Recognition of an FMN-binding protein by a helical minibinder

The surface covered by the binder, on an FMN-binding protein from Erysipelotrichaceae, was a short helical stretch bearing tyrosine, leucine and alanine, bordered by loops, strands and charges of both signs. The 79-residue binder met it mainly through its third helix and C-terminus. All structures and binding effects described here came from computational prediction, not laboratory measurement.

Target sequence: MRKTLILLAAALLCACSANVKKEAVSKEGDNEIRVAVEMNGADVVSVSIDETEEGVSKKELGDEYGLKRASGIGKEWDEQIAFLESYLAAHGAQDLLYDAQGRALNADVLSGCTISIQKYVQTYAQALDTEN

Starting binder: MSERDREILRRMEKPIEVMAEYFIRYVAPKFKNKREARKEFEKFIEELRRELRRIGLSEELAREIIRKLKRFFSRWEDL

Each step mutated the parent, the best binder up to that point. The first combined Arg35Gln, Arg67Trp, Arg75Val and Leu79Tyr. Arg35 had paired with target Glu28, Arg67 had grazed target Glu54, Arg75 had lain against target Tyr65 and Gly66, and Leu79 against target Leu67 and Ala70. The variant was predicted to engage the target about as tightly as the parent, which was retained. Trp67 and Val75 gained packing, perhaps offsetting the lost contacts with target Glu28 and between position 79 and target Leu67.

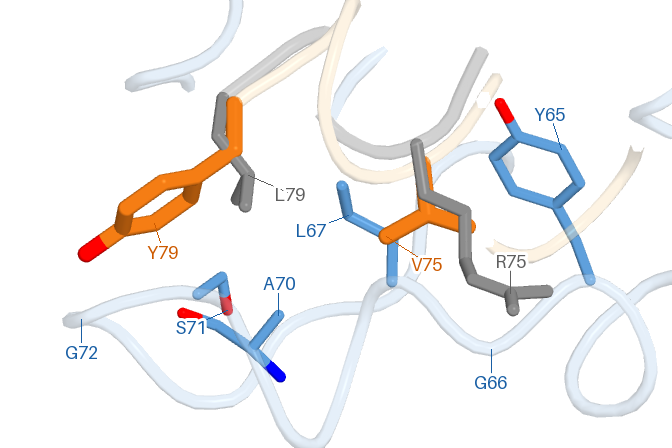
Arg75Val and Leu79Tyr beside target Tyr65, Leu67 and Ala70, with old side chains gray, new ones orange and target residues blue. Here and below, any dashes link polar atoms that lie close in one sampled model; some don't hold up in repeat predictions, and the text doesn't count them.

Lys34Arg altered a lysine that touched target Gln101 and lay near target Arg103. In this variant the modelled interaction was preserved, and the parent stayed. Arginine added a hydrogen bond to Gln101 but still placed a positive charge beside another.

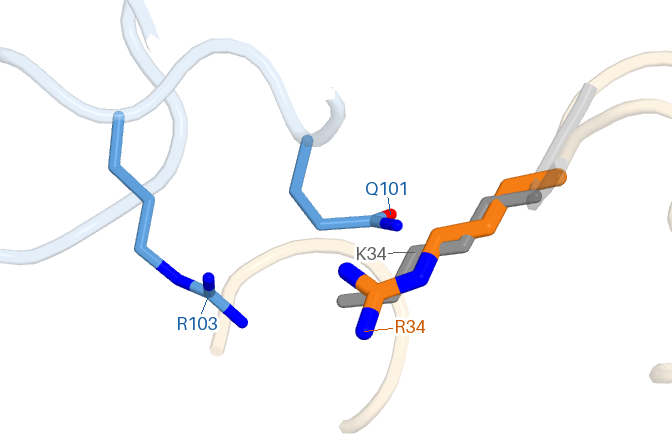
Lys34Arg with target Gln101 and Arg103.

Leu48Lys changed a second-helix residue with no lasting target contact. Predicted engagement intensified, and the mutation was carried forward. The lysine made no lasting contact either, so the interface offered no explanation.

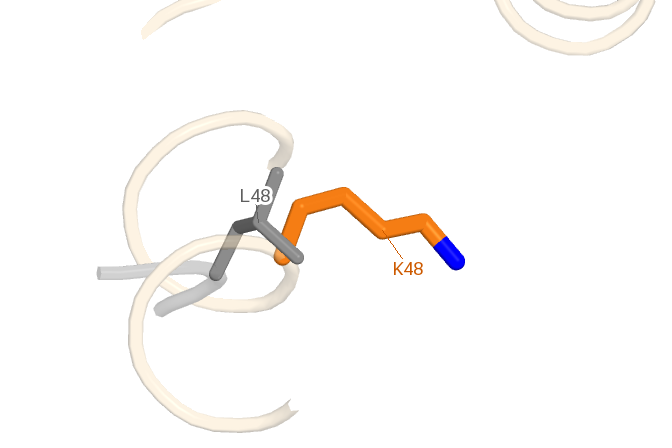
Leu48Lys, with no target residue near enough to draw.

Lys34Tyr, Arg35Trp and Leu79Tyr put aromatic rings in place of the residues meeting target Gln101, Glu28 and the Leu67–Ala70 patch, respectively. The binder bearing them was predicted to engage far less tightly than the parent and was set aside. It could not be placed reliably on the target. The combined bulk may have been excessive, but no single mutation could be blamed.

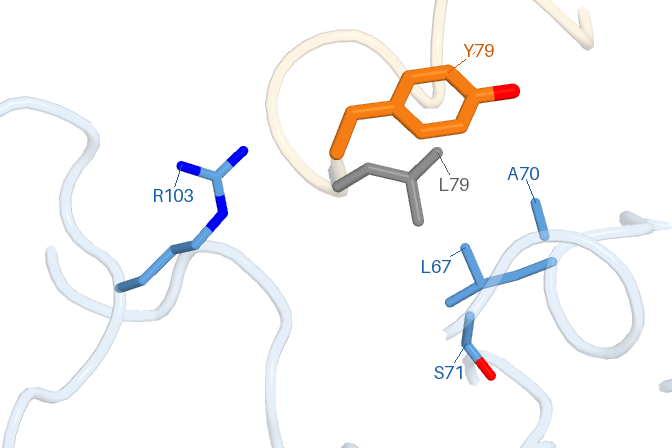
Leu79Tyr with target Leu67, Ala70, Ser71 and Arg103.

Arg75Val was next made alone, removing an arginine that lay on target Tyr65 and Gly66 and hydrogen-bonded to the tyrosine's backbone. The computed interaction was strengthened, and this variant became the parent. Valine gave up the side-chain bond, kept the one from its own backbone to Tyr65, and reached target Leu67, while binder Arg71 settled against target Leu61. A compact nonpolar group apparently suited this patch.

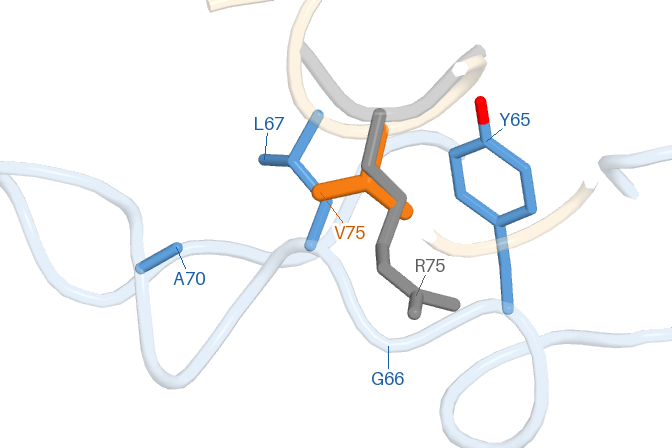
Arg75Val with target Tyr65, Gly66 and Leu67.

Arg38Leu replaced the binder's salt-bridge partner for target Glu53. Predicted engagement faded, and the mutation was dropped. Leucine found no lasting contact, and binder Asp78 lost its links to target Ser116 and Lys119, suggesting that the arginine had helped to orient the binder.

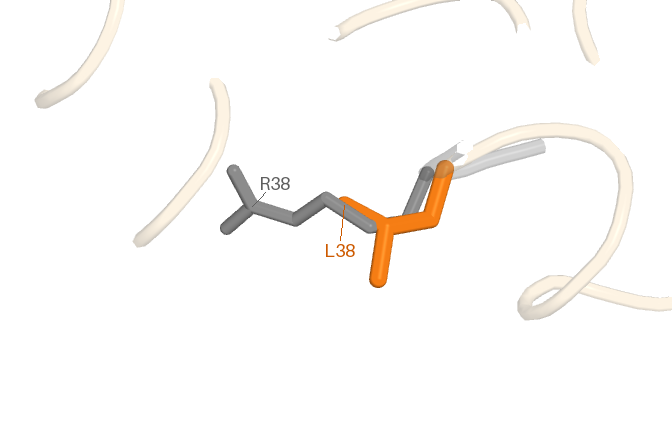
Arg38Leu, with no target residue near enough to draw.

Arg38Phe, Asp78Asn and Leu79Gly changed that same arginine, the aspartate paired with target Lys58 and Lys119, and the leucine resting on target Leu67 and Ala70. This binder was expected to engage far less tightly, and the parent stood. No dependable bound arrangement emerged, plausibly because complementary charges and nonpolar surface had been removed together.

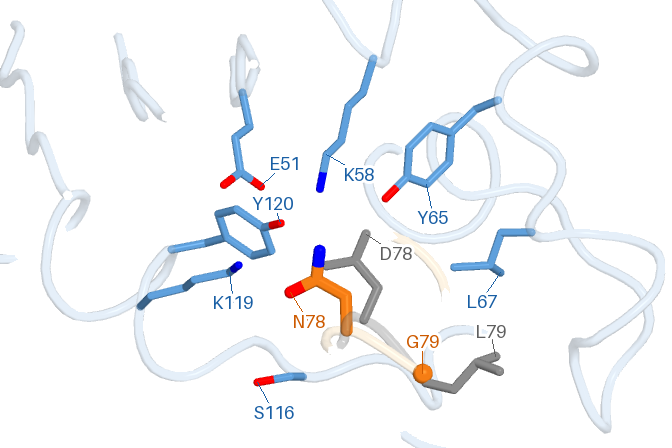
Asp78Asn and Leu79Gly with target Lys58, Tyr65, Leu67 and Lys119.

Arg71Tyr, Ser74Asn, Glu77Gly and Asp78Tyr reworked the third helix. Arg71 had covered target Leu61 and Tyr65, Ser74 had bonded to target Glu53, Glu77 had brushed target Ser116, and Asp78 had held the two target lysines. The modelled interaction was greatly weakened, and the set was discarded. Its pose was uncertain, although lost charge pairing, crowding and a helix-loosening glycine were all possible causes.

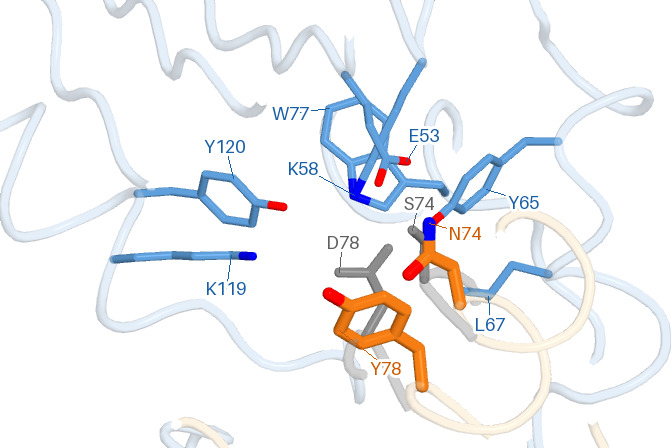
Asp78Tyr and Ser74Asn with target Glu53, Lys58, Tyr65 and Lys119.

Leu79Phe enlarged the terminal residue lying on target Leu67 and Ala70. Predicted engagement declined, so leucine stayed. The ring touched target Ala70 and Ser71 and kept the backbone bond to target Arg103, but missed Leu67, which a branched aliphatic chain seemed to fit better.

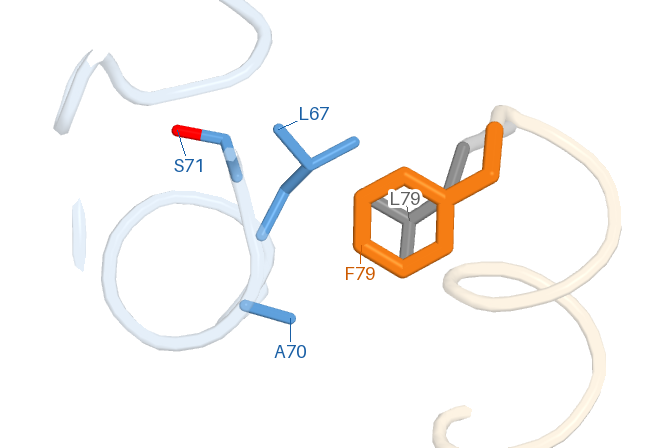
Leu79Phe with target Leu67, Ala70 and Ser71.

Lys14Arg and Tyr26Glu, at sites without lasting target contacts, accompanied Arg35Lys, where the arginine now only grazed target Glu28. The binder bearing all three was predicted to engage more tightly and became the parent. Lys35 formed a salt bridge with Glu28, a possible source of the gain, though its effect was not isolated.

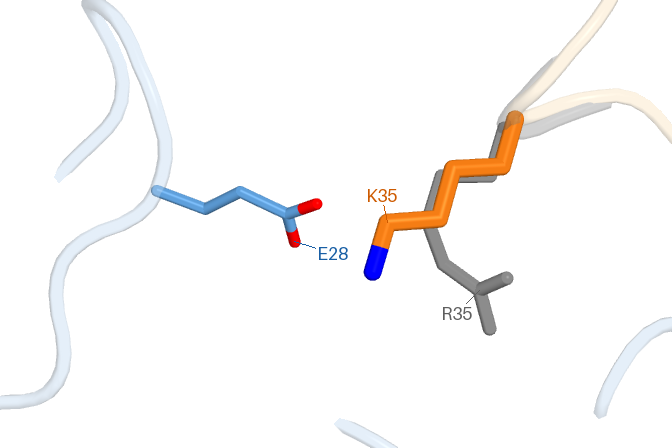
Arg35Lys with target Glu28.

Lys34Ile, Lys35Arg, Arg71Leu and Leu79Arg followed. The lysines had lain near target Arg103 and Glu28, Arg71 on target Leu61 and Tyr65, and Leu79 on target Leu67 and Ala70. The computed interaction was much weaker, and none was kept. Leu71 still covered its patch, but Arg79 missed target Leu67, and salt bridges to target Glu28 and Arg69 disappeared. Several losses probably added up.

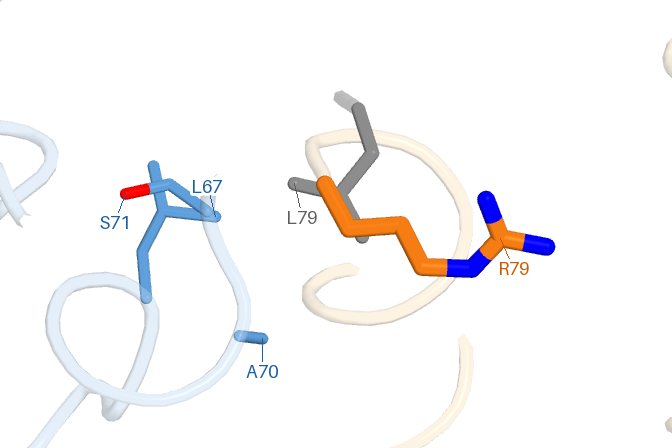
Leu79Arg with target Leu67, Ala70 and Ser71.

Arg38Met, Arg71Leu and Leu79Val altered a glancing contact with target Glu53, the cover over target Leu61 and Tyr65, and that over target Leu67 and Ala70. Predicted engagement fell sharply, leaving the parent in place. With no reliable pose, the loss of two charges could not be separated from the shortening of the terminal side chain.

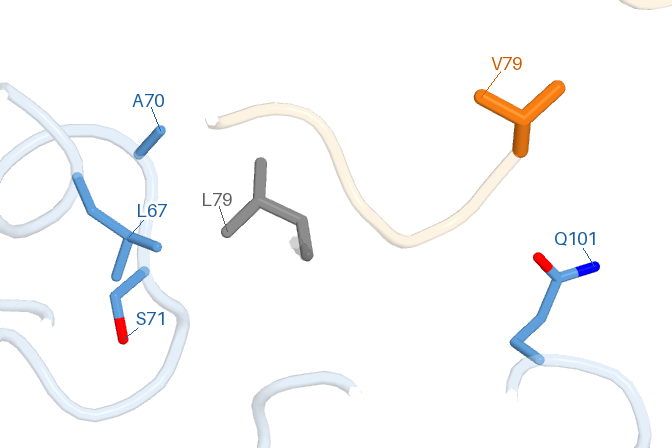
Leu79Val with target Leu67, Ala70, Ser71 and Gln101.

Lys35Asn, Arg71Ser and Val75Ile replaced the partner of target Glu28 and two residues lying against target Tyr65. This binder was expected to engage far less tightly and was not pursued. Ile75 kept valine's contacts, whereas Asn35 lost the salt bridge and Ser71 only skimmed target Glu53 and Tyr65. Those losses seemed the likelier causes, though isoleucine was never tested alone.

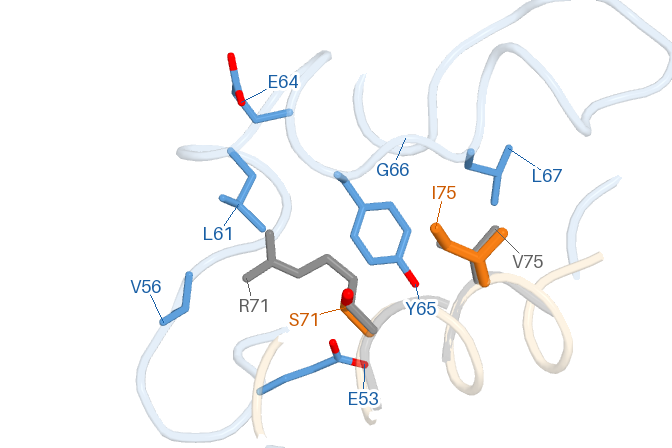
Val75Ile and Arg71Ser with target Leu61, Tyr65, Gly66 and Leu67.

Phe72His exchanged a ring that scarcely reached target Arg69. The modelled interaction was preserved, and the parent was unchanged. Histidine made no lasting contact, consistent with a peripheral position.

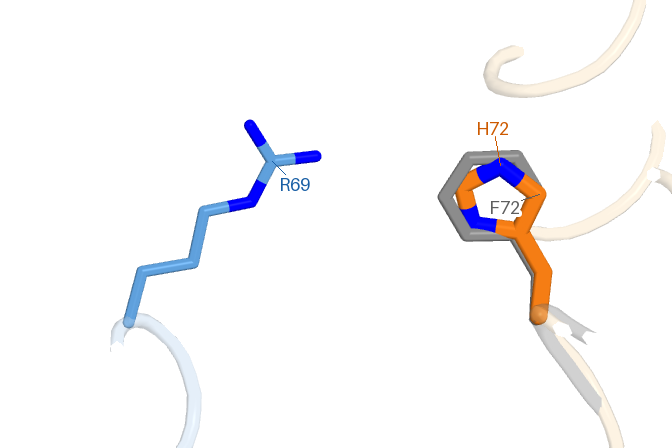
Phe72His with target Arg69.

Glu17Tyr, Lys34His, Arg67Lys and Asp78Ile came together. Glu17 had paired with target Arg69, Lys34 had neighboured target Arg103, Arg67 had grazed target Glu54 and Val56, and Asp78 had bonded to target Lys58, Lys119 and Tyr65. Predicted engagement faded steeply, and the set was dropped. Ile78 touched target Ile115, but the salt bridges of both acids were gone, as was the backbone bond from binder Val75 to target Tyr65. Nonpolar contact apparently could not replace this polar network.

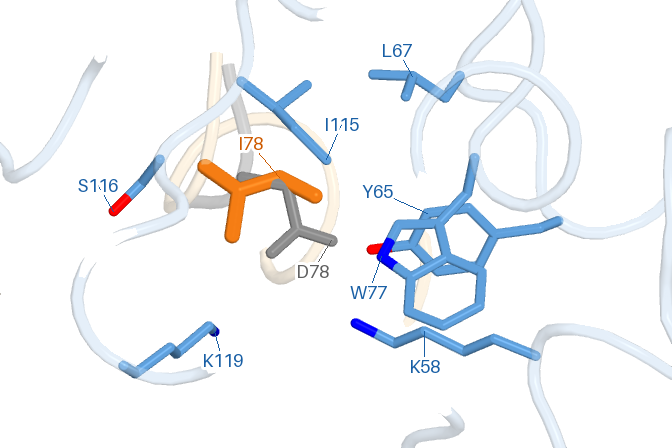
Asp78Ile with target Lys58, Tyr65, Ile115 and Lys119.

Tyr22Gly and Ile66Leu, at sites lacking steady target contacts, were joined by Lys70Asn and Phe72His. Lys70 had paired with target Asp30 and Glu54, and Phe72 had brushed target Arg69. The binder bearing all four was predicted to engage more tightly and became the parent. Asn70 traded the salt bridges for a hydrogen bond to target Glu53, while the other three made no lasting contact. That bond may have helped, but effects within the binder could not be excluded.

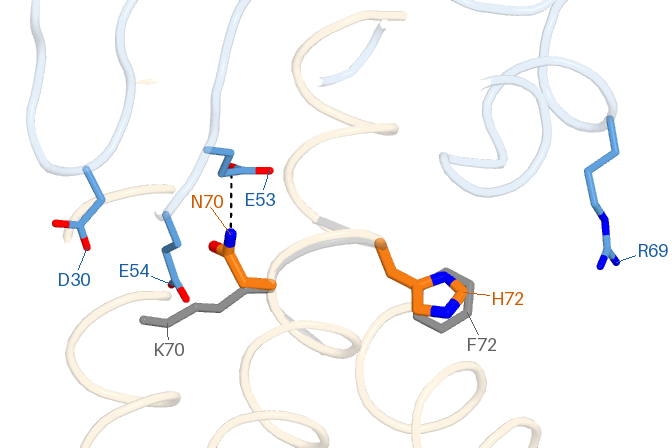
Lys70Asn and Phe72His with target Asp30, Glu53, Glu54 and Arg69.

Val75Leu lengthened the residue seated on target Tyr65, Gly66 and Leu67. The computed interaction was greatly weakened, and valine was retained. Leucine touched the same residues but lost the backbone bond to Tyr65, and binder Glu17, Arg67 and Asn70 lost their bonds to target Arg69, Glu54 and Glu53. Since the longer, flexible arginine had kept that backbone bond, leucine's branching, more than its length, probably shifted the binder.

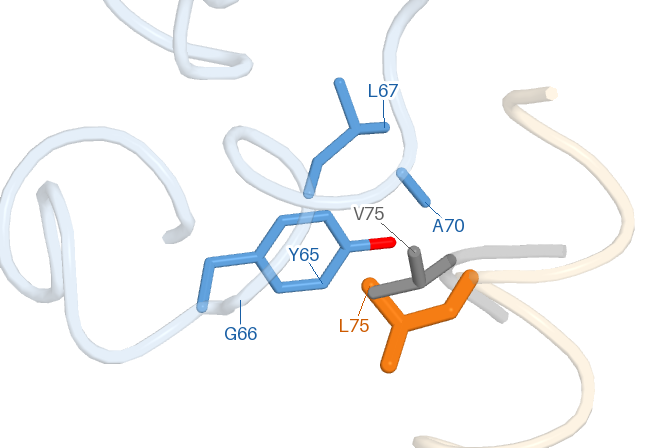
Val75Leu with target Tyr65, Gly66, Leu67 and Ala70.

The best design carried Lys14Arg, Tyr22Gly, Tyr26Glu, Arg35Lys, Leu48Lys, Ile66Leu, Lys70Asn, Phe72His and Arg75Val. It was predicted to bind far better than the starting binder, through a confidently modelled interface.

Final binder: MSERDREILRRMERPIEVMAEGFIREVAPKFKNKKEARKEFEKFIEEKRRELRRIGLSEELAREILRKLNRHFSVWEDL

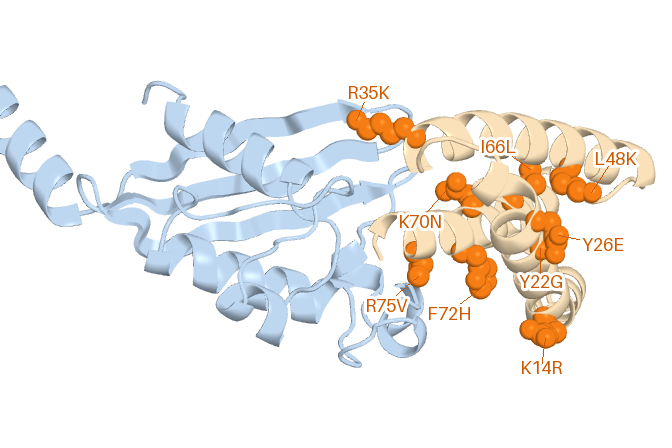
The final complex, with the target pale blue, the binder pale orange and side chains differing from the start as orange spheres.

The predictions favored a third helix seated closely over target Tyr65. At binder position 75 they preferred valine, which combined nonpolar packing with a backbone hydrogen bond, and at 79 leucine, which spanned target Leu67 and Ala70. Evidence from combined mutations also supported a long side chain at 71 to cover target Leu61 and Tyr65, and aspartate at 78 to join target Lys58, Lys119 and Tyr65. Around this centre, the best model placed small polar residues, Asn70 and Ser74, against target Glu53, matched Glu17 and Arg67 to target Arg69 and Glu54, and bonded Lys34 to target Gln101. Leucine at 75 or 38 and phenylalanine at 79 were each disfavored alone, as was every combination that replaced binder Arg71 or Asp78.